Shaping an antibody Fv against HybG

A loop histidine, with both antibody chains gathered around it, marked the modelled binding site on HybG, a hydrogenase expression factor from Clostridium. Beside that loop lay strands bearing another histidine and several nonpolar side chains. All structures described here, and every gain, loss or lack of change, were estimated by computation rather than measured.

Target sequence: MCLAVPGEVLKISDCRGVVKVGNLKREVFMHLVPEVKIGQYVLIHAGCAIEIIDEKAAKETLEILRKLSDD

Starting Fv, numbered sequentially along each chain: VH: EVKLQQSGAELARPGTSVKLSCKASGYTFAVSYIQWIKQRPGQGLEWIGAVILDVGIIRFSQKFKGKATLTADKSSSTAYMQLSSLSSEDSAVYFCARLDLDPGDSSMGFRDYWGQGTSVTVSA VL: DIVMTQSQKFMSTSIGDRVSITCKASQNVNKWLAWYQQKPGQSPKLLIYSASNRYTGVPDRFIGSESGTDFTLTISNMQSEDLADYFCQQTYKYPRAFGAGTKLELK

In silico complex, binder last:
């Protein structure tokens, strides 16, 4: 099972986008969710945005991941 | 060389189920987007749904909800589609296909791969 | 759901002609539009992605263009091997619907 992490879409250009994951920015491919808008959240797996998720779900997932790394 | 190998032709009775497979080989992208497409004889292409093989995320056309069930086995790089409650309207060729970006060759290049198709015939 | 309309089911043409096949999206698909060619007994083959980009190995006589929600596949100098079915597909939103197809025939 590969881990998918949420990120906020900051920029979209052609088939790529920049997403914010925590304090880091990552370039990802957007071809699997091209309808996404800047400011929405996506799940990221292996350099691709694979699903659009709502902001509340994204923040809850990030909080869970943060707690796991503290353990 | 990427290859999508589909399972063999199916002959089925009405009301039964069949399970079709699509095995991806020759390329080990971390993300494998496999879509399923129906084509009745002499008709156009109909998008059924897709699976992201690595994580098992499924997308469906609502038209096929309850008819088609999509699953995936990452360890064998195989996508599956089960068709249930078969009727004559399910007689068709079913394709699996992948349209994805090629991260190794060009950041802008798409790669297009289609299986050979699986014929399903539902006879009375 | 986004509906893709190919209003011409059949088009008659001659070798050497310029032929244009049209496809209309019911909503904006922001250039996420592909064109496929299919010959009898074969799997579809990608011709054009992102509305206007030719896929690898596709002859430059195949030209994809767009205006708003109207998309056109143009074949300049039509060849006998171009006689086939042509489908558009939007890849912008799920479900990624196909048009009904246009069959290109000789006059």
């Amino acid at each position: 099972m590969c881990l998918a992490v949420p990120g906020e879409v900051l920029k979209i250009s052609d088939c790529r986008g920049v997403v914010k994951v925590g304090n880091l920015k990552r370039e990802v491919f957007m071809h699997l969710v091209p309808e996404v808008k800047i400011g929405q959240y996506v799940l990221i797996h292996a350099g691709c945005a694979i699903e659009i998720i709502d902001e509340k779900a994204a923040k809850e997932t990030l909080e869970i991941l943060r707690k796991l790394s503290d353990d | 060389e990427v290859k999508l190998q589909q399972s063999g032709a199916e002959l089925a009775r009405p009301g039964t189920s069949v399970k079709l497979s699509c095995k991806a080989s020759g390329y080990t992208f971390a993300v494998s987007y496999i879509q399923w497409i129906k084509q009745r004889p002499g008709q156009g292409l109909e998008w059924i749904g897709a699976v992201i093989l690595d994580v098992g995320i499924i997308r469906f056309s609502q038209k096929f909800k309850g008819k088609a069930t999509l699953t995936a086995d990452k360890s064998s790089s195989t996508a599956y589609m089960q068709l249930s409650s078969l009727s004559s309207e399910d007689s068709a060729v079913y394709f699996c296909a992948r349209l994805d970006l090629d991260p190794g060759d060009s950041s802008m290049g798409f790669r297009d791969y289609w299986g050979q198709g699986t014929s399903v015939t539902v006879s009375a | 759901d986004i509906v893709m309309t190919q209003s011409q089911k059949f088009m008659s043409t001659s070798i050497g002609d310029r032929v244009s096949i049209t496809c209309k999206a019911s909503q904006n698909v922001n250039k996420w539009l592909a064109w496929y060619q299919q010959k009898p007994g074969q799997s579809p083959k990608l011709l054009i992605y992102s509305a206007s980009n030719r896929y690898t190995g596709v002859p430059d006589r195949f030209i994809g263009s767009e205006s708003g929600t109207d998309f056109t596949l143009t074949i300049s100098n039509m060849q006998s091997e171009d006689l086939a079915d042509y489908f558009c597909q939007q890849t912008y939103k799920y479900p990624r619907a196909f048009g009904a197809g246009t069959k290109l025939e000789l006059k």

In the starting model, the heavy chain covered the target's strand residues, including His45, Cys48 and Ile50, and reached over to its loops. The light chain lay along the target loop from His31 to Glu35.

The first variant, light-chain Arg96Ile in CDR-L3, had a strongly negative predicted effect. The arginine had made a hydrogen bond to the backbone of target His31, and with isoleucine the complex could not be modelled reliably. A short hydrocarbon side chain has no donor to offer a backbone carbonyl, which may explain the loss.

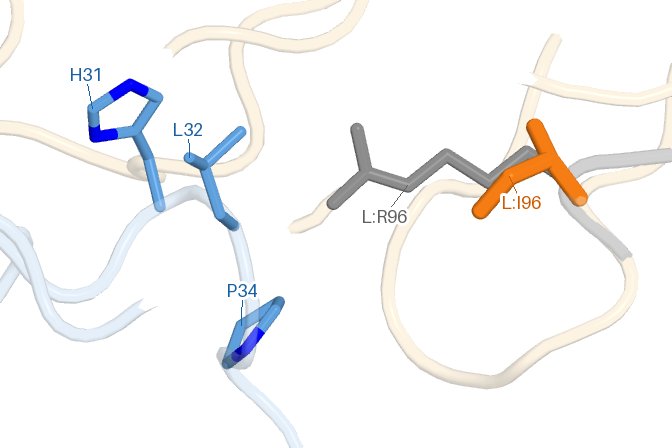
Light-chain Arg96Ile is laid onto the earlier pose, with the old side chain gray, the new one orange, and target His31, Leu32 and Pro34 blue. Each close-up shows one of several predicted models, with close polar atoms joined by dashes; the discussion ignores those that don't recur across predictions.

For light-chain Tyr92Leu, also in CDR-L3, the predicted effect was negative. Both side chains rested against target Pro34 and Glu35, so the contacts alone did not explain the difference. Aromatic faces often stack well on proline rings, and a branched leucine may have fitted less closely.

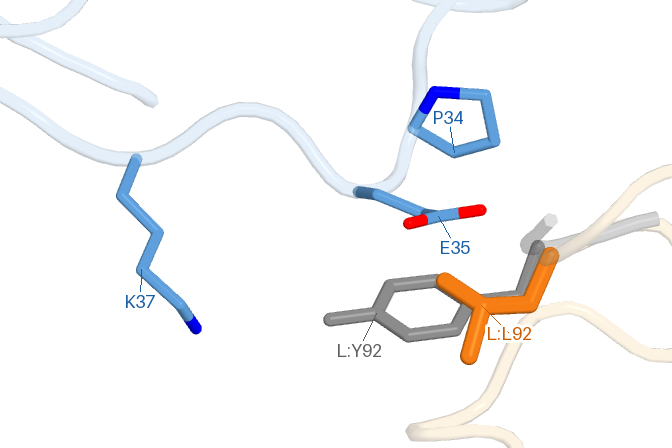
Light-chain Tyr92Leu is shown with target Pro34, Glu35 and Lys37.

Heavy-chain Val31Ile in CDR-H1 was predicted to be neutral. Isoleucine met target His45 and Cys48 just as valine had, so the extra carbon found no new partner. The starting design was retained.

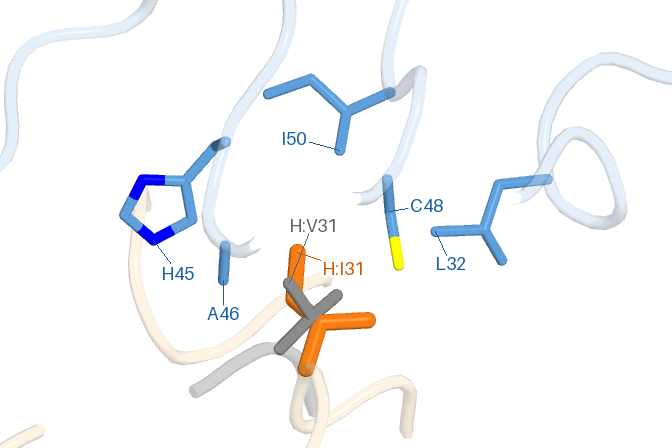
Heavy-chain Val31Ile is shown with target Leu32, His45, Cys48 and Ile50.

Light-chain Ser50Arg in CDR-L2 had a positive predicted effect. Serine had made no consistent contact, whereas arginine lay against target Asp14 and Cys15 and formed a salt bridge with the aspartate. Its length and charge apparently brought an unused acidic group into the interface. This variant became the best design so far.

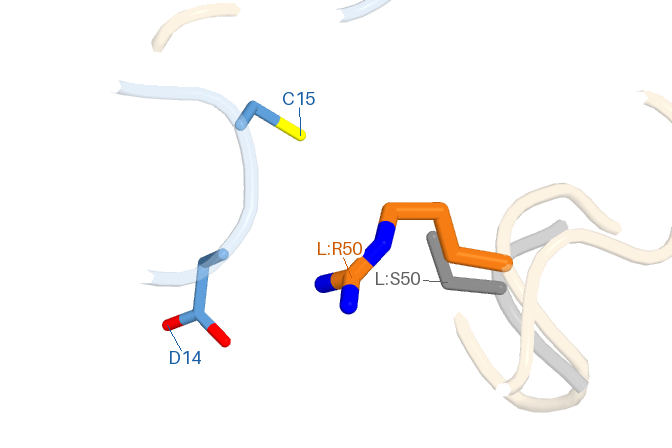
Light-chain Ser50Arg is shown with target Asp14 and Cys15.

On that background, the predicted effect of light-chain Trp32Tyr in CDR-L1 was strongly negative. Tryptophan had spanned target Cys15, His31 and Pro34, while tyrosine kept the cysteine and proline but lost the histidine. Although the exchange preserved aromatic character, the broader indole seemed necessary to cover this patch.

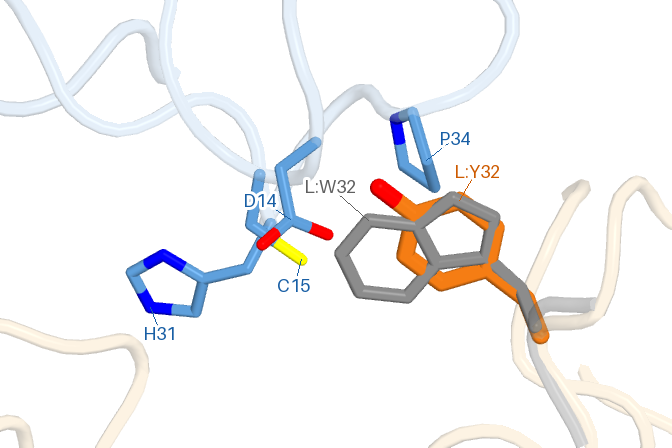
Light-chain Trp32Tyr is shown with target Asp14, Cys15, His31 and Pro34.

Heavy-chain Asp54Met in CDR-H2 gave a negative predicted effect. Aspartate had sat against target His45 and hydrogen-bonded to it, but methionine only grazed target Cys2. Heavy-chain Val31 also lost a contact with target Ile50. A carboxylate is a good partner for a histidine NH, and the thioether was probably a poor substitute.

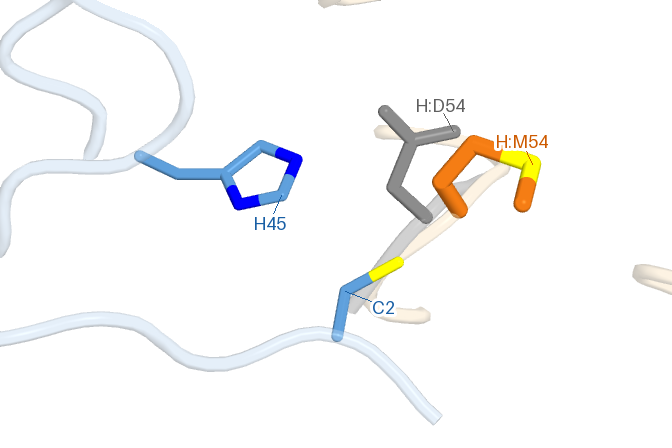
Heavy-chain Asp54Met is shown with target Cys2 and His45.

With light-chain Tyr92Lys, the predicted effect was negative. Lysine stayed against target Glu35 but gave up Pro34, and no salt bridge appeared. Placing a positive charge near the glutamate evidently did not repay the loss of the ring.

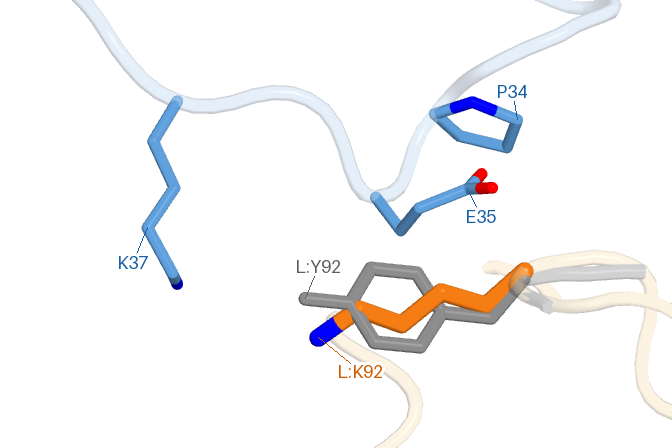
Light-chain Tyr92Lys is shown with target Pro34, Glu35 and Lys37.

Light-chain Tyr92Pro produced a large negative predicted effect. Where tyrosine had covered target Pro34 and Glu35, the variant had no dependable binding geometry. Proline both removes the aromatic ring and restricts the backbone, so it may have disturbed the shape of CDR-L3.

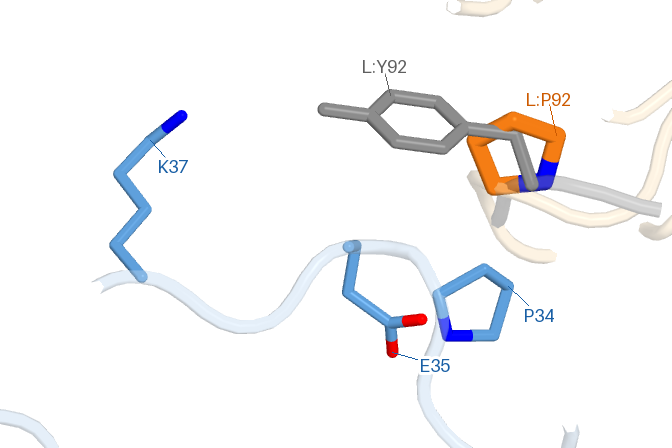
Light-chain Tyr92Pro is shown with target Pro34, Glu35 and Lys37.

The predicted effect of light-chain Arg96Ser was strongly negative. In the best design so far, the arginine hydrogen-bonded to the backbone of both target His31 and Leu32, and with serine the placement of the Fv became uncertain. Polarity alone seemed insufficient, presumably because a small hydroxyl could not reach as far as the guanidinium group.

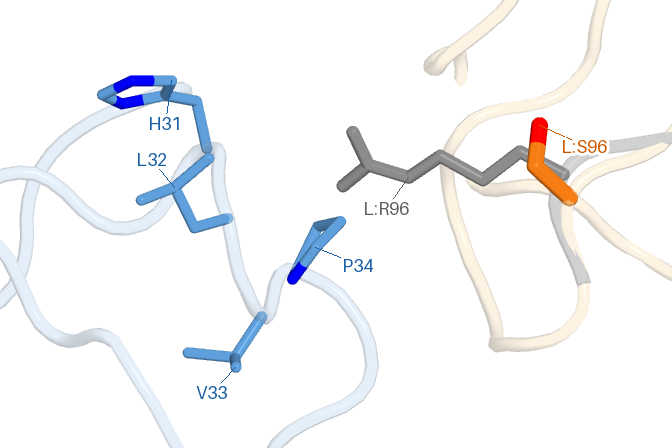
Light-chain Arg96Ser is laid onto the earlier pose beside target His31, Leu32, Val33 and Pro34.

Light-chain Tyr92Trp left the prediction essentially unchanged, and tyrosine was kept. Tryptophan preserved the contacts with target Pro34 and Glu35. Since leucine had touched the same residues yet fared worse, the useful feature here appeared to be a flat aromatic face.

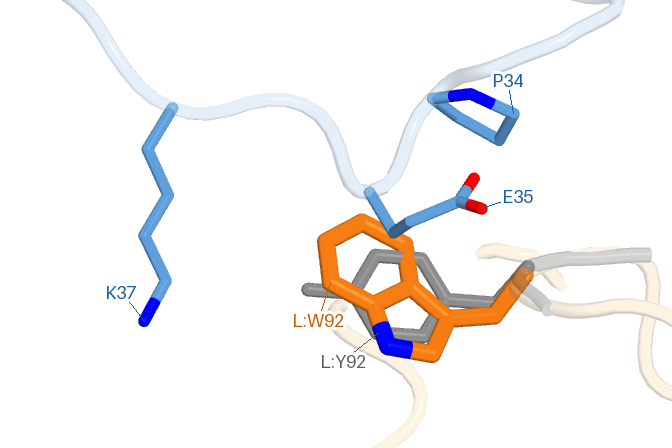
Light-chain Tyr92Trp is shown with target Pro34, Glu35 and Lys37.

For light-chain Tyr92Ser, the predicted effect was strongly negative. Serine made only glancing contact with target Pro34 and Glu35. It retained a hydroxyl but none of tyrosine's ring, supporting the inference that the ring mattered most.

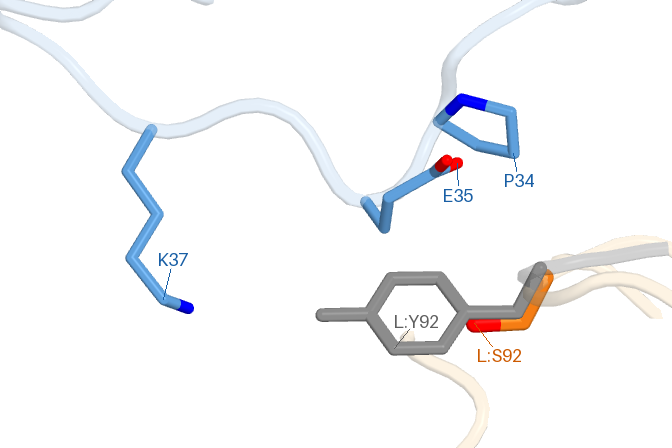
Light-chain Tyr92Ser is shown with target Pro34, Glu35 and Lys37.

Heavy-chain Val31Ile, now tested in the presence of light-chain Arg50, again had a neutral predicted effect. Valine in this background touched target Leu32, His45, Cys48 and Ile50, and isoleucine kept all but Ile50. The patch seemed to accept either branched side chain, and valine stayed.

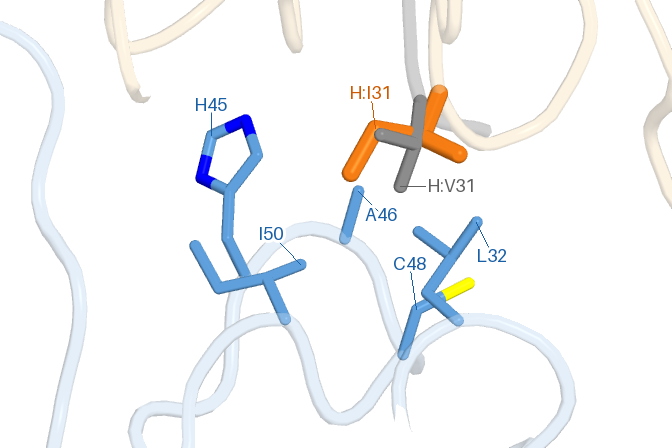
Heavy-chain Val31Ile is shown with target Leu32, His45, Cys48 and Ile50.

Heavy-chain Val55Asn in CDR-H2 had a negative predicted effect. Valine had leaned on target His45, whereas asparagine lost that contact and merely brushed target Ile50. An amide is costly to remove from water without a hydrogen-bond partner, so it probably suited this surface less well.

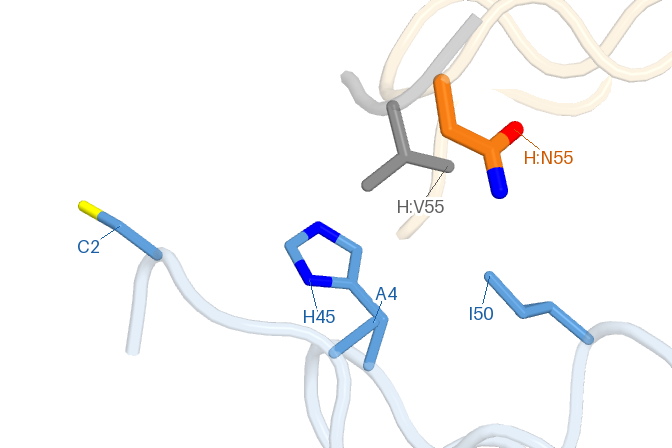
Heavy-chain Val55Asn is shown with target Cys2, Ala4, His45 and Ile50.

With heavy-chain Arg59Tyr in CDR-H2, the predicted effect was positive. In the best design so far, arginine had formed a salt bridge with target Glu51. Tyrosine instead hydrogen-bonded to the backbone of target Ile50, and heavy-chain Lys74 gained a contact with target Cys2. Arginine had reached that same backbone in the starting model, so the stiffer tyrosine may have held such a bond more steadily. The mutation was carried forward.

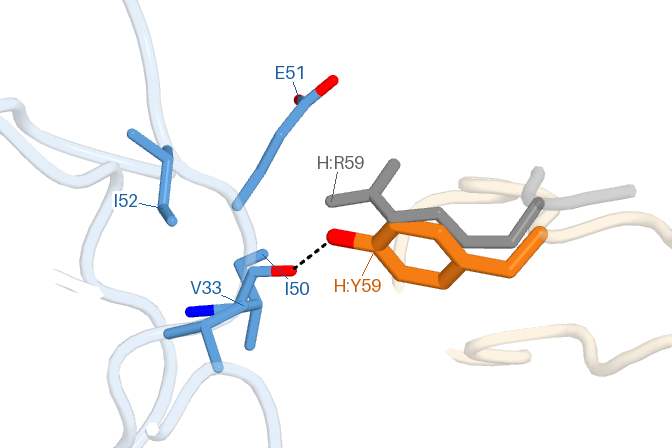
Heavy-chain Arg59Tyr is shown with target Val33, Ile50, Glu51 and Ile52.

Heavy-chain Phe29Ser in CDR-H1 gave a positive predicted effect and joined the best design so far. Neither side chain made lasting contact with the target. Elsewhere, heavy-chain Ile52 gained target Leu32, heavy-chain Leu101 gained target Leu32 and Cys48, and heavy-chain Phe110 lost target His31. Removing a bulky ring may have let the binding loops settle differently, although the contacts did not establish a mechanism.

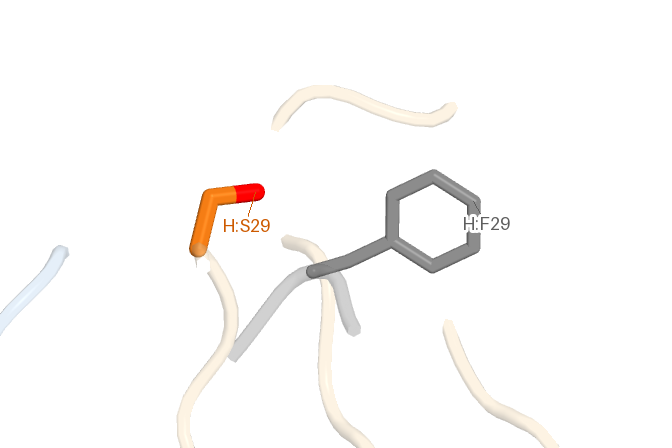
Heavy-chain Phe29Ser is shown with the old binder laid onto the new pose and no target residue near enough to draw.

The predicted effect of heavy-chain Pro103Trp in CDR-H3 was negative. Proline had nestled against target Phe29, Gly47 and Cys48, but tryptophan kept only the phenylalanine. The contacts just gained by heavy-chain Ile52 and Leu101 also disappeared. The compact proline probably allowed a close approach that the large indole could not.

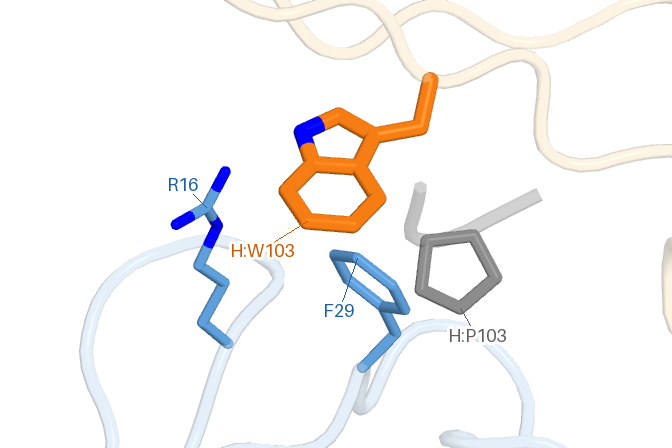
Heavy-chain Pro103Trp is shown beside target Arg16 and Phe29, with the old binder laid onto the new pose.

Light-chain Arg96Tyr had a strongly negative predicted effect. Arginine's hydrogen bonds to the backbone of target His31 and Leu32 gave way to a complex too uncertain to interpret. Like isoleucine and serine, tyrosine lacks a long, flexible arm ending in several charged donors, which was plausibly what this loop required.

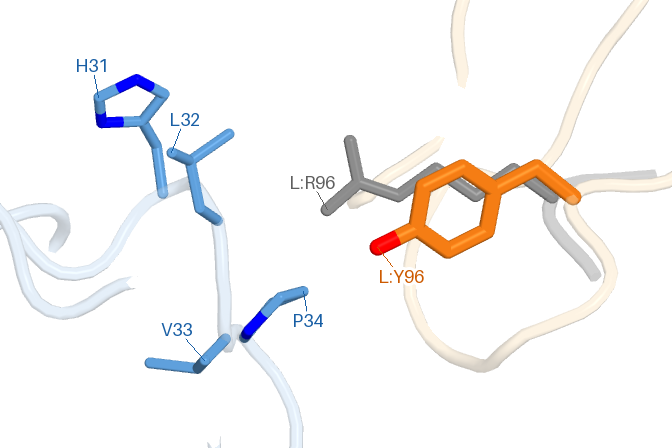
Light-chain Arg96Tyr is shown with target His31, Leu32, Val33 and Pro34.

The best design overall combined heavy-chain Phe29Ser/Arg59Tyr with light-chain Ser50Arg. Relative to the start, their joint predicted effect was strongly positive, and the interface was modelled with confidence.

Final Fv: VH: EVKLQQSGAELARPGTSVKLSCKASGYTSAVSYIQWIKQRPGQGLEWIGAVILDVGIIYFSQKFKGKATLTADKSSSTAYMQLSSLSSEDSAVYFCARLDLDPGDSSMGFRDYWGQGTSVTVSA VL: DIVMTQSQKFMSTSIGDRVSITCKASQNVNKWLAWYQQKPGQSPKLLIYRASNRYTGVPDRFIGSESGTDFTLTISNMQSEDLADYFCQQTYKYPRAFGAGTKLELK

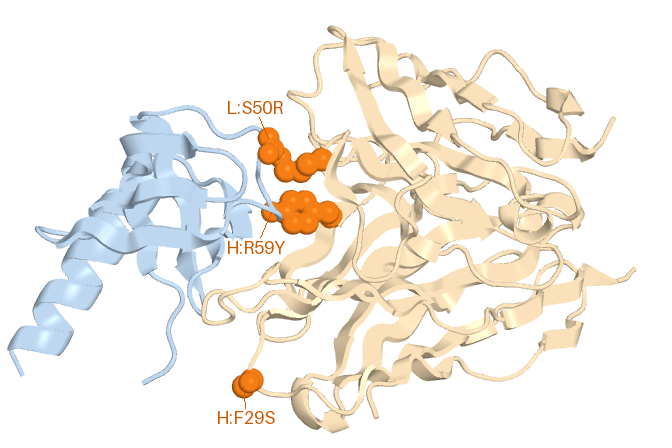
The whole final complex is shown with the target pale blue, the binder pale orange and the side chains that differ from the start as orange spheres.

Along the target's His31 to Glu35 loop, the predictions favored an arginine at light-chain position 96 to bond with the backbone, a broad tryptophan at light-chain 32, and tyrosine or tryptophan at light-chain 92 against target Pro34. An arginine at light-chain 50 extended the interface to target Asp14. On the heavy chain, they favored aspartate at 54 and small branched hydrophobic residues at 31 and 55 around target His45, tyrosine at 59 for the backbone of target Ile50, and a compact proline at 103 beside target Phe29. Serine was preferred to phenylalanine at heavy-chain 29, outside the contact surface. The predictions argued against replacing light-chain Arg96, shrinking light-chain Trp32, removing the aromatic ring at light-chain 92, giving up the contacts with target His45, or adding bulk at heavy-chain 103.